The target is the endoribonuclease YoeB from Mobiluncus: MRACDVGEIIFEYSPEALKDLNTWKKQHAAKQLETIKIIQEEIVATWPETKGNYSSEDLKYELSGCVSRKIDTKNRFVYRINIEASSVYVLQCKGHYTER

The starting binder was a 125-residue nanobody: QVQLVESGGGLVQTGGSLRLSCAASGRTLDINAMGWFRQAPGKEREFVSSILWSGGVAFYANSVKGRFTISRDNAKNTVYLQMNSLKAEDTAVYYCAAQDISRLRPYRPEYYDYWGQGTQVTVSS

Folding the sequences together gives this model.
Amino acid sequence: MRACDVGEIIFEYSPEALKDLNTWKKQHAAKQLETIKIIQEEIVATWPETKGNYSSEDLKYELSGCVSRKIDTKNRFVYRINIEASSVYVLQCKGHYTER
Amino acid sequence: QVQLVESGGGLVQTGGSLRLSCAASGRTLDINAMGWFRQAPGKEREFVSSILWSGGVAFYANSVKGRFTISRDNAKNTVYLQMNSLKAEDTAVYYCAAQDISRLRPYRPEYYDYWGQGTQVTVSS
């Protein structure tokens, strides 16, 4: 996919991920919200690579095939990509995936 | 709640230039992208340009590439559209728009959650 075509990549947020975003918004969590925006832009800019500048790791079992990006020490942006659909599915963006 | 206010529209001759501004206020932490759409009489609203808020990646409609430049000023929560080499077909109402952080689809107007009132651009011979 050429750089001018990256604008066709769709982000979809799960119900849990939308709840996480709304929590950050209500808390006026400027640093976390800004980091989430940067992560989204990096995913688009390096499409379809899942290795970023800020640590990533494979997840196991129910989250197999998902990638985790660090928001801060306690919080992760967990997603998976669908290259054929040019889409990103965000599963959560608050907390660590092994905690609740 | 994000409010968008456009400015900079007006009358200009073919080949001339205009610079549009769009100032955002309110919950600006929620903004992921800002951009410009335009609508001529009797036509559907069409994409012109957009820019991602944090990284500054810009997108352009094919009809404006090389003539228009979008930029942002984070300190003022403002985006600009520099419009050069203007043509009669650029005549339209130009609308500023912004996407919420839960969306990232820069070309599609239905993915923009906040809209300005519009500013008229008229290009005459």

The site centred on a helical stretch of the target from A30 to E41, along with L21 and K25 and a patch from V6 to F11. The nanobody's CDR1 lay near K25, A30 and K37, CDR2 met E34 and E41, and CDR3 reached from the V6–F11 patch across to L21. Numbering runs sequentially along each chain and follows no antibody scheme. All structures and binding effects here were computed, not measured. Each design was made from, and compared with, the best one so far, called the template.

## Design 1: Lysines in two loops

L29→K and P106→K together decreased predicted affinity sharply. Binder L29 had packed against target A30 and hydrogen-bonded to K37 through its backbone, while P106 had rested on target G7. Both packing residues became flexible and charged, and the model could no longer place the binder reliably. Either mutation could be responsible.

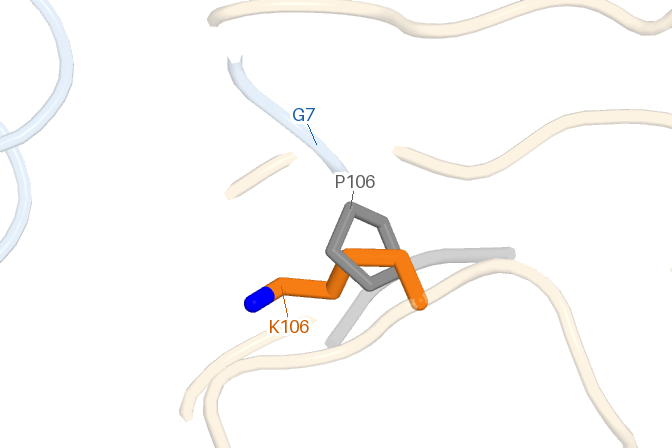
P106→K near target G7, overlaid on the template's pose, with the old side chain gray, the new one orange and the target blue. Only one of the repeated predictions is pictured each time, with dashes for its possible hydrogen bonds; only those that persist from model to model count as bonds in the text.

## Design 2: Aspartate at 104

With L104→D, predicted affinity decreased steeply. The CDR3 leucine had packed against target F11 and Q40, and the variant had no dependable pose. A short, charged side chain is probably a poor partner for the greasy F11 ring.

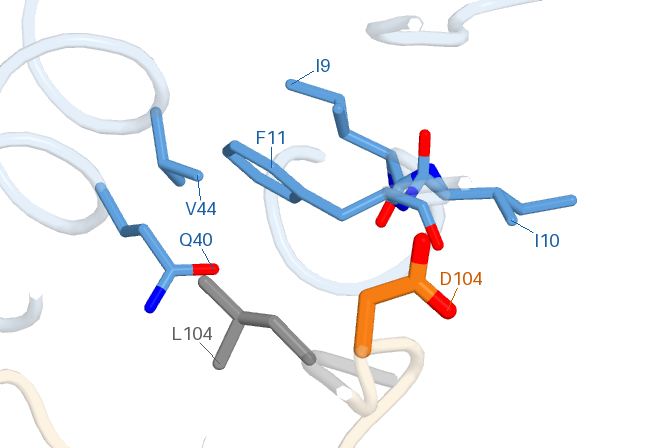
L104→D overlaid on the template's pose, with target I9, I10, F11, Q40 and V44.

## Design 3: Glutamine at 52

L52→Q caused a large decrease in predicted affinity and left the binding mode uncertain. In CDR2, L52 had leaned on target E41. Glutamate has a nonpolar stem beneath its charged tip, which may favor a hydrophobic neighbour over an amide.

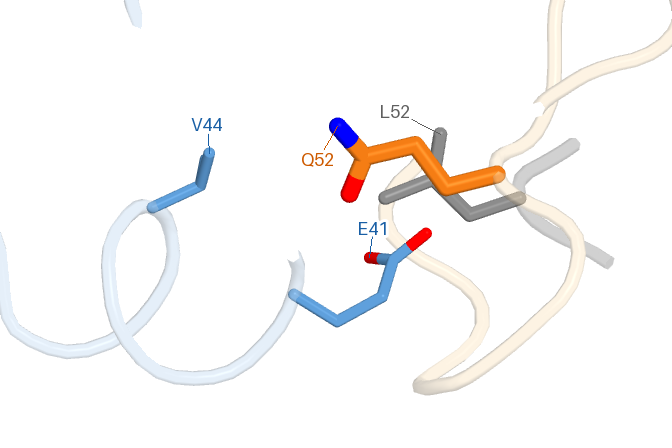
L52→Q beside target E41 and V44.

## Design 4: Tryptophan at 107

Predicted affinity decreased with Y107→W. The CDR3 tyrosine had lain against target G7 and E8. Tryptophan's bulkier ring may fit that surface less well, though no trustworthy pose emerged to show it.

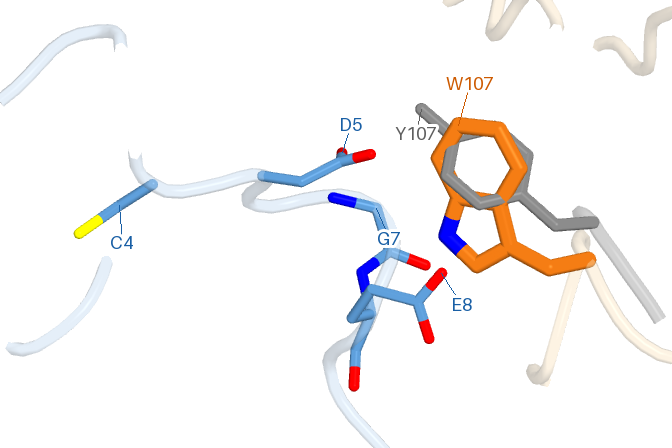
Y107→W with target C4, D5, G7 and E8.

## Design 5: Arginine at 102

S102→R brought a steep decrease in predicted affinity. The CDR3 serine had only grazed target F11, Y13, L18 and L21, yet the variant could not be placed with confidence. Those faint contacts do not explain the loss.

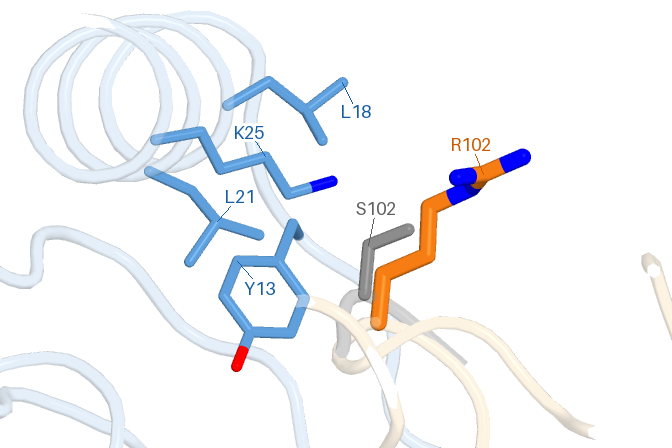
S102→R among target Y13, L18, L21 and K25.

## Design 6: Positions 30 and 102

Pairing D30→Y with S102→A decreased predicted affinity greatly. Binder D30 had packed against target K25, so tyrosine removed a negative charge beside a lysine, while alanine took the hydroxyl from position 102. The pose was unresolved, and the two effects cannot be separated.

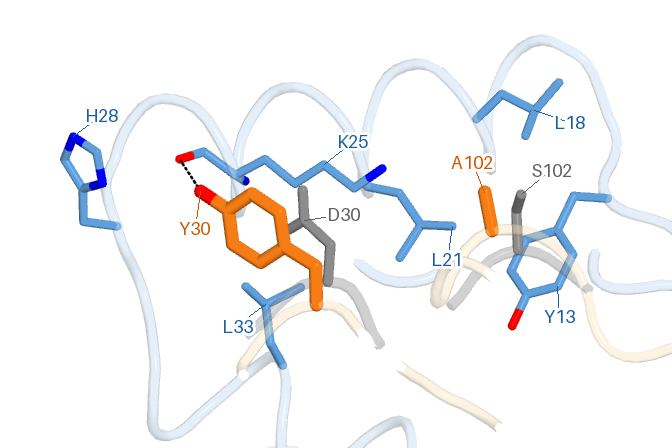
D30→Y and S102→A with target Y13, L18, L21, K25, H28 and L33.

## Design 7: Phenylalanine at 101

I101→F decreased predicted affinity. The ring touched the same target residues as isoleucine had (L21, L33, I36 and K37), but the backbone hydrogen bond to Q40 disappeared. Binder L104 also came off Q40, and P106 off G7. The extra bulk may have displaced CDR3, at a cost that new bonds from N32 to target Q40 and R103 to target E12 did not repay.

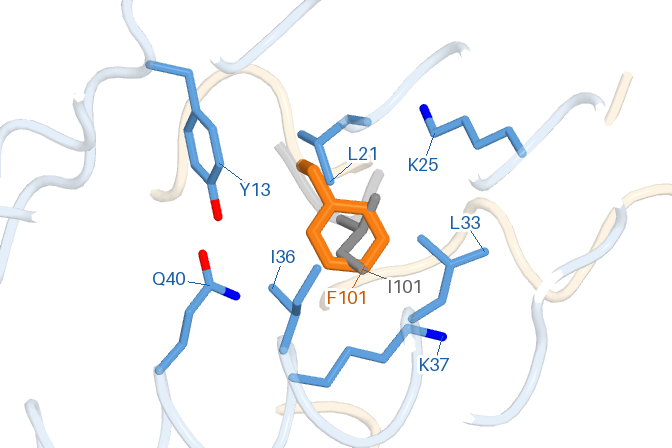
I101→F amid target L21, L33, I36, K37 and Q40.

## Design 8: Positions 29 and 104

Predicted affinity decreased heavily when L29→F was combined with L104→G. One mutation enlarged the side chain against target A30, and the other removed the one against F11 and Q40. Lost packing at 104 would fit the aspartate result, but the placement was unreliable and position 29 may have contributed.

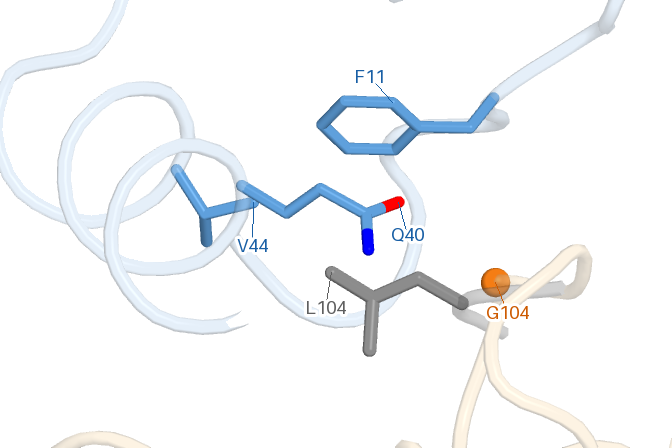
L104→G overlaid on the template's pose, near target F11, Q40 and V44.

## Design 9: Positions 54 and 101

S54→D with I101→S gave a large decrease in predicted affinity, and no clear pose. Binder S54 had hydrogen-bonded to target E34 and, through its backbone, to E41, so aspartate risked repelling both. Serine at 101 would leave the hydrophobic patch around target L21, L33 and I36 largely uncovered. Either could account for the result.

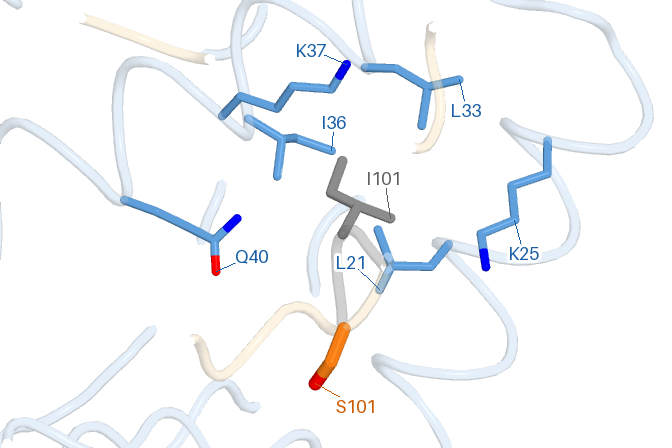
I101→S overlaid on the template's pose, with target L21, L33, I36, K37 and Q40.

## Design 10: Positions 55 and 107

Together, G55→Q and Y107→W decreased predicted affinity sharply. Binder G55 had made a backbone hydrogen bond to target E41, and Y107 had covered G7 and E8. Tryptophan had already been unfavorable alone, and with the pose again in doubt, glutamine's role is unclear.

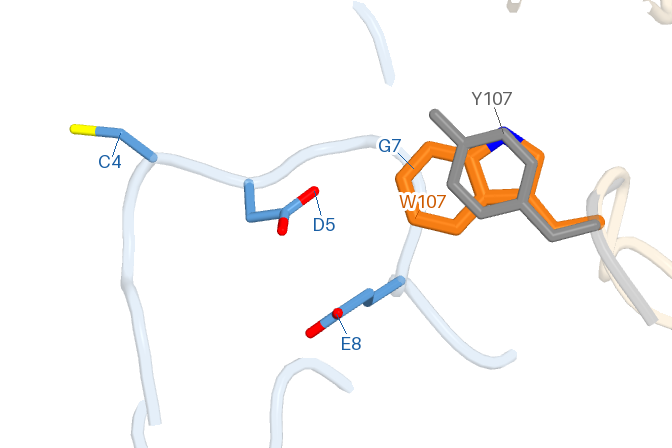
Y107→W beside target C4, D5, G7 and E8.

## Design 11: Leucine at 55

G55→L increased predicted affinity. This CDR2 position kept its backbone hydrogen bond to target E41 and now packed against that residue too, which probably supplied the gain. Elsewhere, binder Y111 reached target I10, while R27 lost its hydrogen bond to H28. This design became the template.

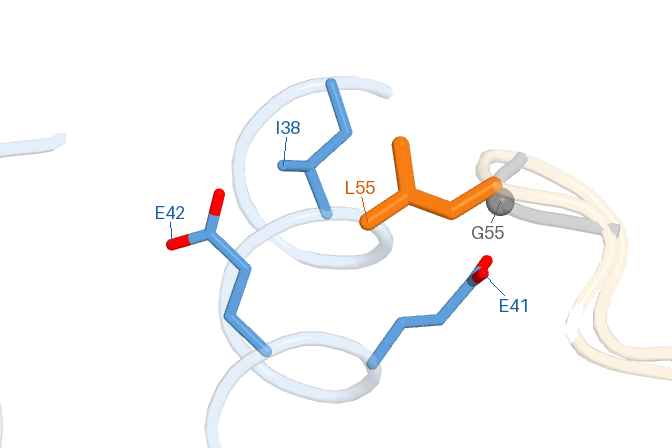
G55→L next to target I38, E41 and E42.

## Design 12: Isoleucine at 104

L104→I decreased predicted affinity. Isoleucine kept target F11 and Q40 and added V44, but binder F59 left V6 and Y107 lost its hold on D5. New contacts from G56 to target E41 and S102 to Y13 did not make up the difference. Branching closer to the backbone may have shifted how the loop sat.

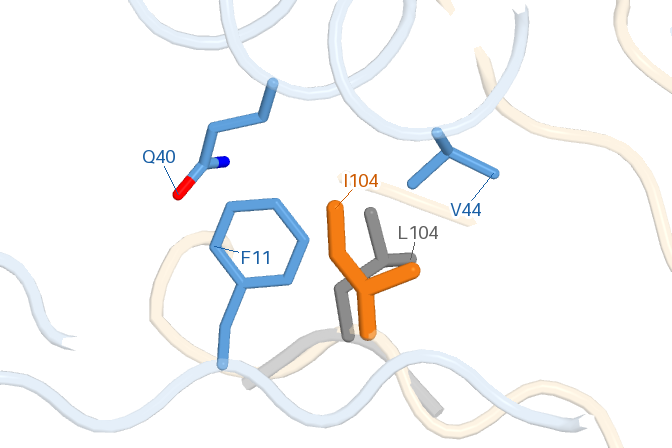
L104→I with target F11, Q40 and V44.

## Design 13: Positions 101 and 106

A large decrease in predicted affinity followed I101→V and P106→E. Valine shortened the side chain facing target L21, L33 and I36. Glutamate replaced the rigid proline on G7, bringing negative charge near target E8. Both are plausible costs, and the model offered no firm pose to distinguish them.

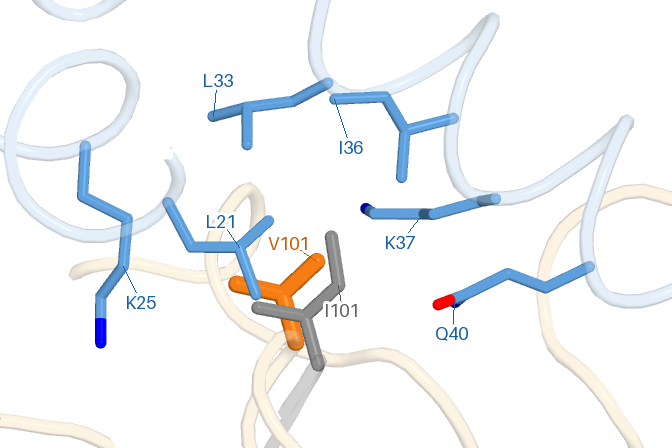
I101→V among target L21, L33, I36, K37 and Q40.

## Design 14: Leucine at 57

Predicted affinity increased with V57→L. The CDR2 valine had made no consistent contact, whereas leucine reached target R2, E41, V44 and A45. Binder S54 also gained packing on K37, and G56 a backbone bond to E41. The longer reach apparently outweighed losses between I101 and target I36 and Q40, and between Y111 and I10. The template now carried L55 and L57.

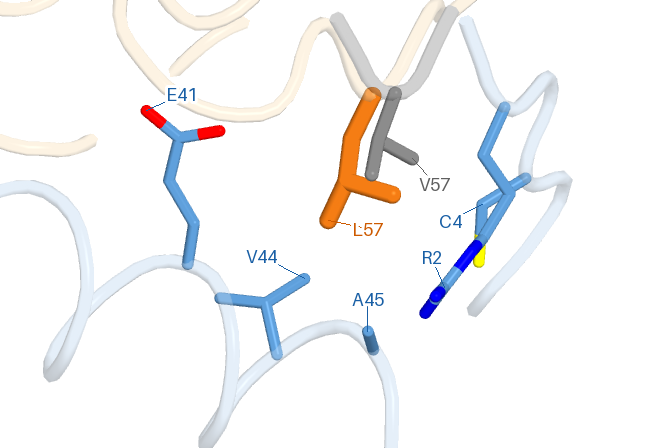
V57→L with target R2, C4, E41, V44 and A45.

## Design 15: Positions 33 and 52

A33→G and L52→F together increased predicted affinity. Position 33, in CDR1, had no stable target contact before or after. F52 kept target E41 and extended to V44, while L57 withdrew from both and G56 lost its bond to E41. Binder N32 gained packing on K37, and I101 recovered I36 and Q40. The ring may cover this surface better, but glycine could also have helped the loops settle. Both mutations entered the template.

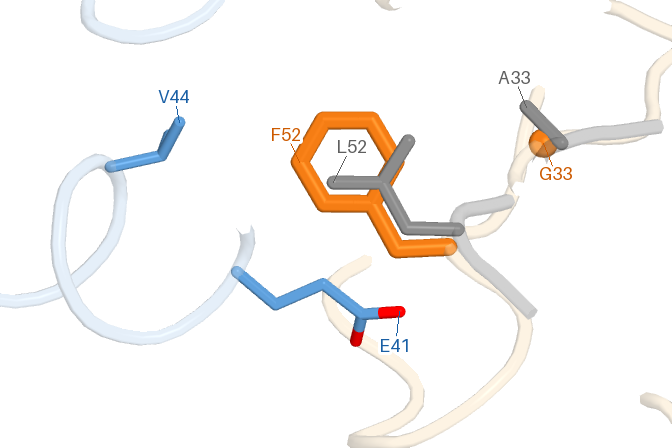
L52→F and A33→G, with target E41 and V44.

## Design 16: Histidine at 28

T28→H decreased predicted affinity. Both side chains at this CDR1 position merely brushed target K37, so the cause was probably indirect. Binder N32 lost its packing on K37, W53 its backbone bond to E41, and F59 its contact with G7, although G56 regained E41 and L57 regained V44.

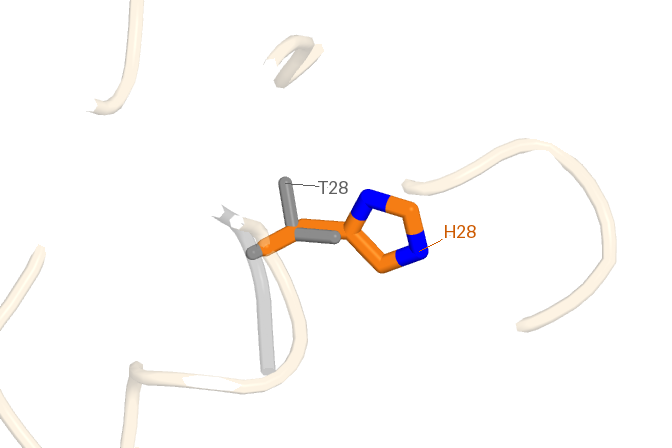
T28→H, with no target residue close enough to be drawn.

## Design 17: Positions 100 and 102

With D100→S and S102→R, predicted affinity decreased. Binder D100 had formed a salt bridge with target K25, and serine made no lasting contact, though D30 took over the pairing. R102 reached beyond target Y13 to L18 and L21, so arginine could fit here. Still, it had been unfavorable alone in design 5, so the decrease cannot be pinned on losing D100.

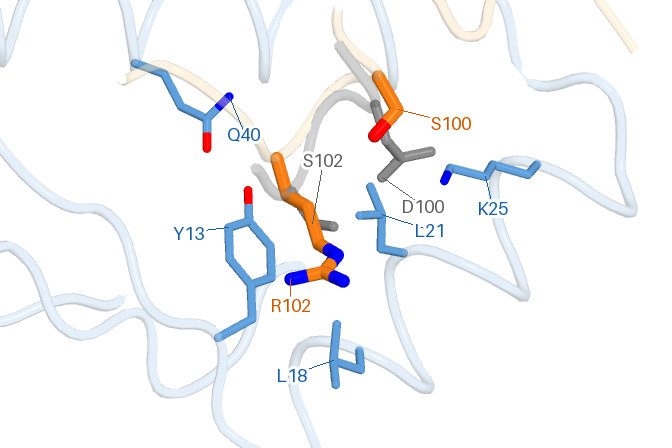
S102→R and D100→S with target Y13, L18, L21, K25 and Q40.

## What this target wants

Design 15 was the best overall, carrying A33→G, L52→F, G55→L and V57→L. Its modelled interface was confident, and its predicted affinity was far above the starting binder's.

Its sequence: QVQLVESGGGLVQTGGSLRLSCAASGRTLDINGMGWFRQAPGKEREFVSSIFWSLGLAFYANSVKGRFTISRDNAKNTVYLQMNSLKAEDTAVYYCAAQDISRLRPYRPEYYDYWGQGTQVTVSS

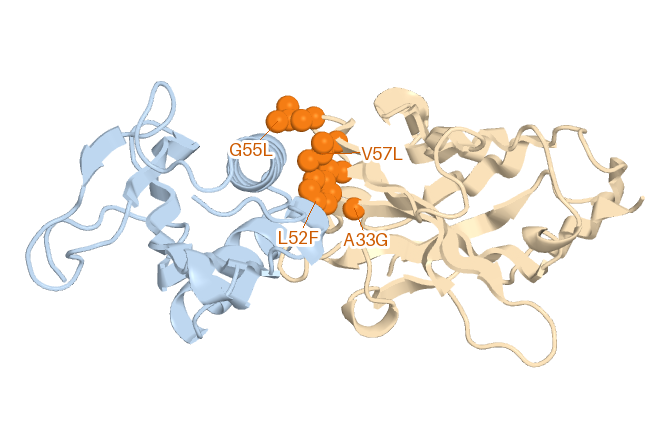
The final complex, with the target pale blue, the binder pale orange and the mutated side chains as orange spheres.

The predictions favor hydrophobic CDR2 side chains along the target surface from I38 to A45. Binder L55 covered I38, E41 and E42, L57 reached A45, and F52, introduced alongside G33, covered E41 and V44. Backbone hydrogen bonds from binder residues 53 to 55 held E41, while S54 bonded to E34.

In CDR3, the predictions favor keeping isoleucine at 101 against target L21, I36 and K37, leucine at 104 against F11, and tyrosine at 107 against D5, G7 and E8. Shape seemed to matter as much as greasiness, since even similar replacements decreased predicted affinity. Binder L29 on A30, D30 and D100 at K25, and P106 on G7 also look worth keeping, though they were only changed in pairs.

The predictions argue against glutamine at 52, aspartate or isoleucine at 104, larger rings at 101 or 107, arginine at 102 and histidine at 28.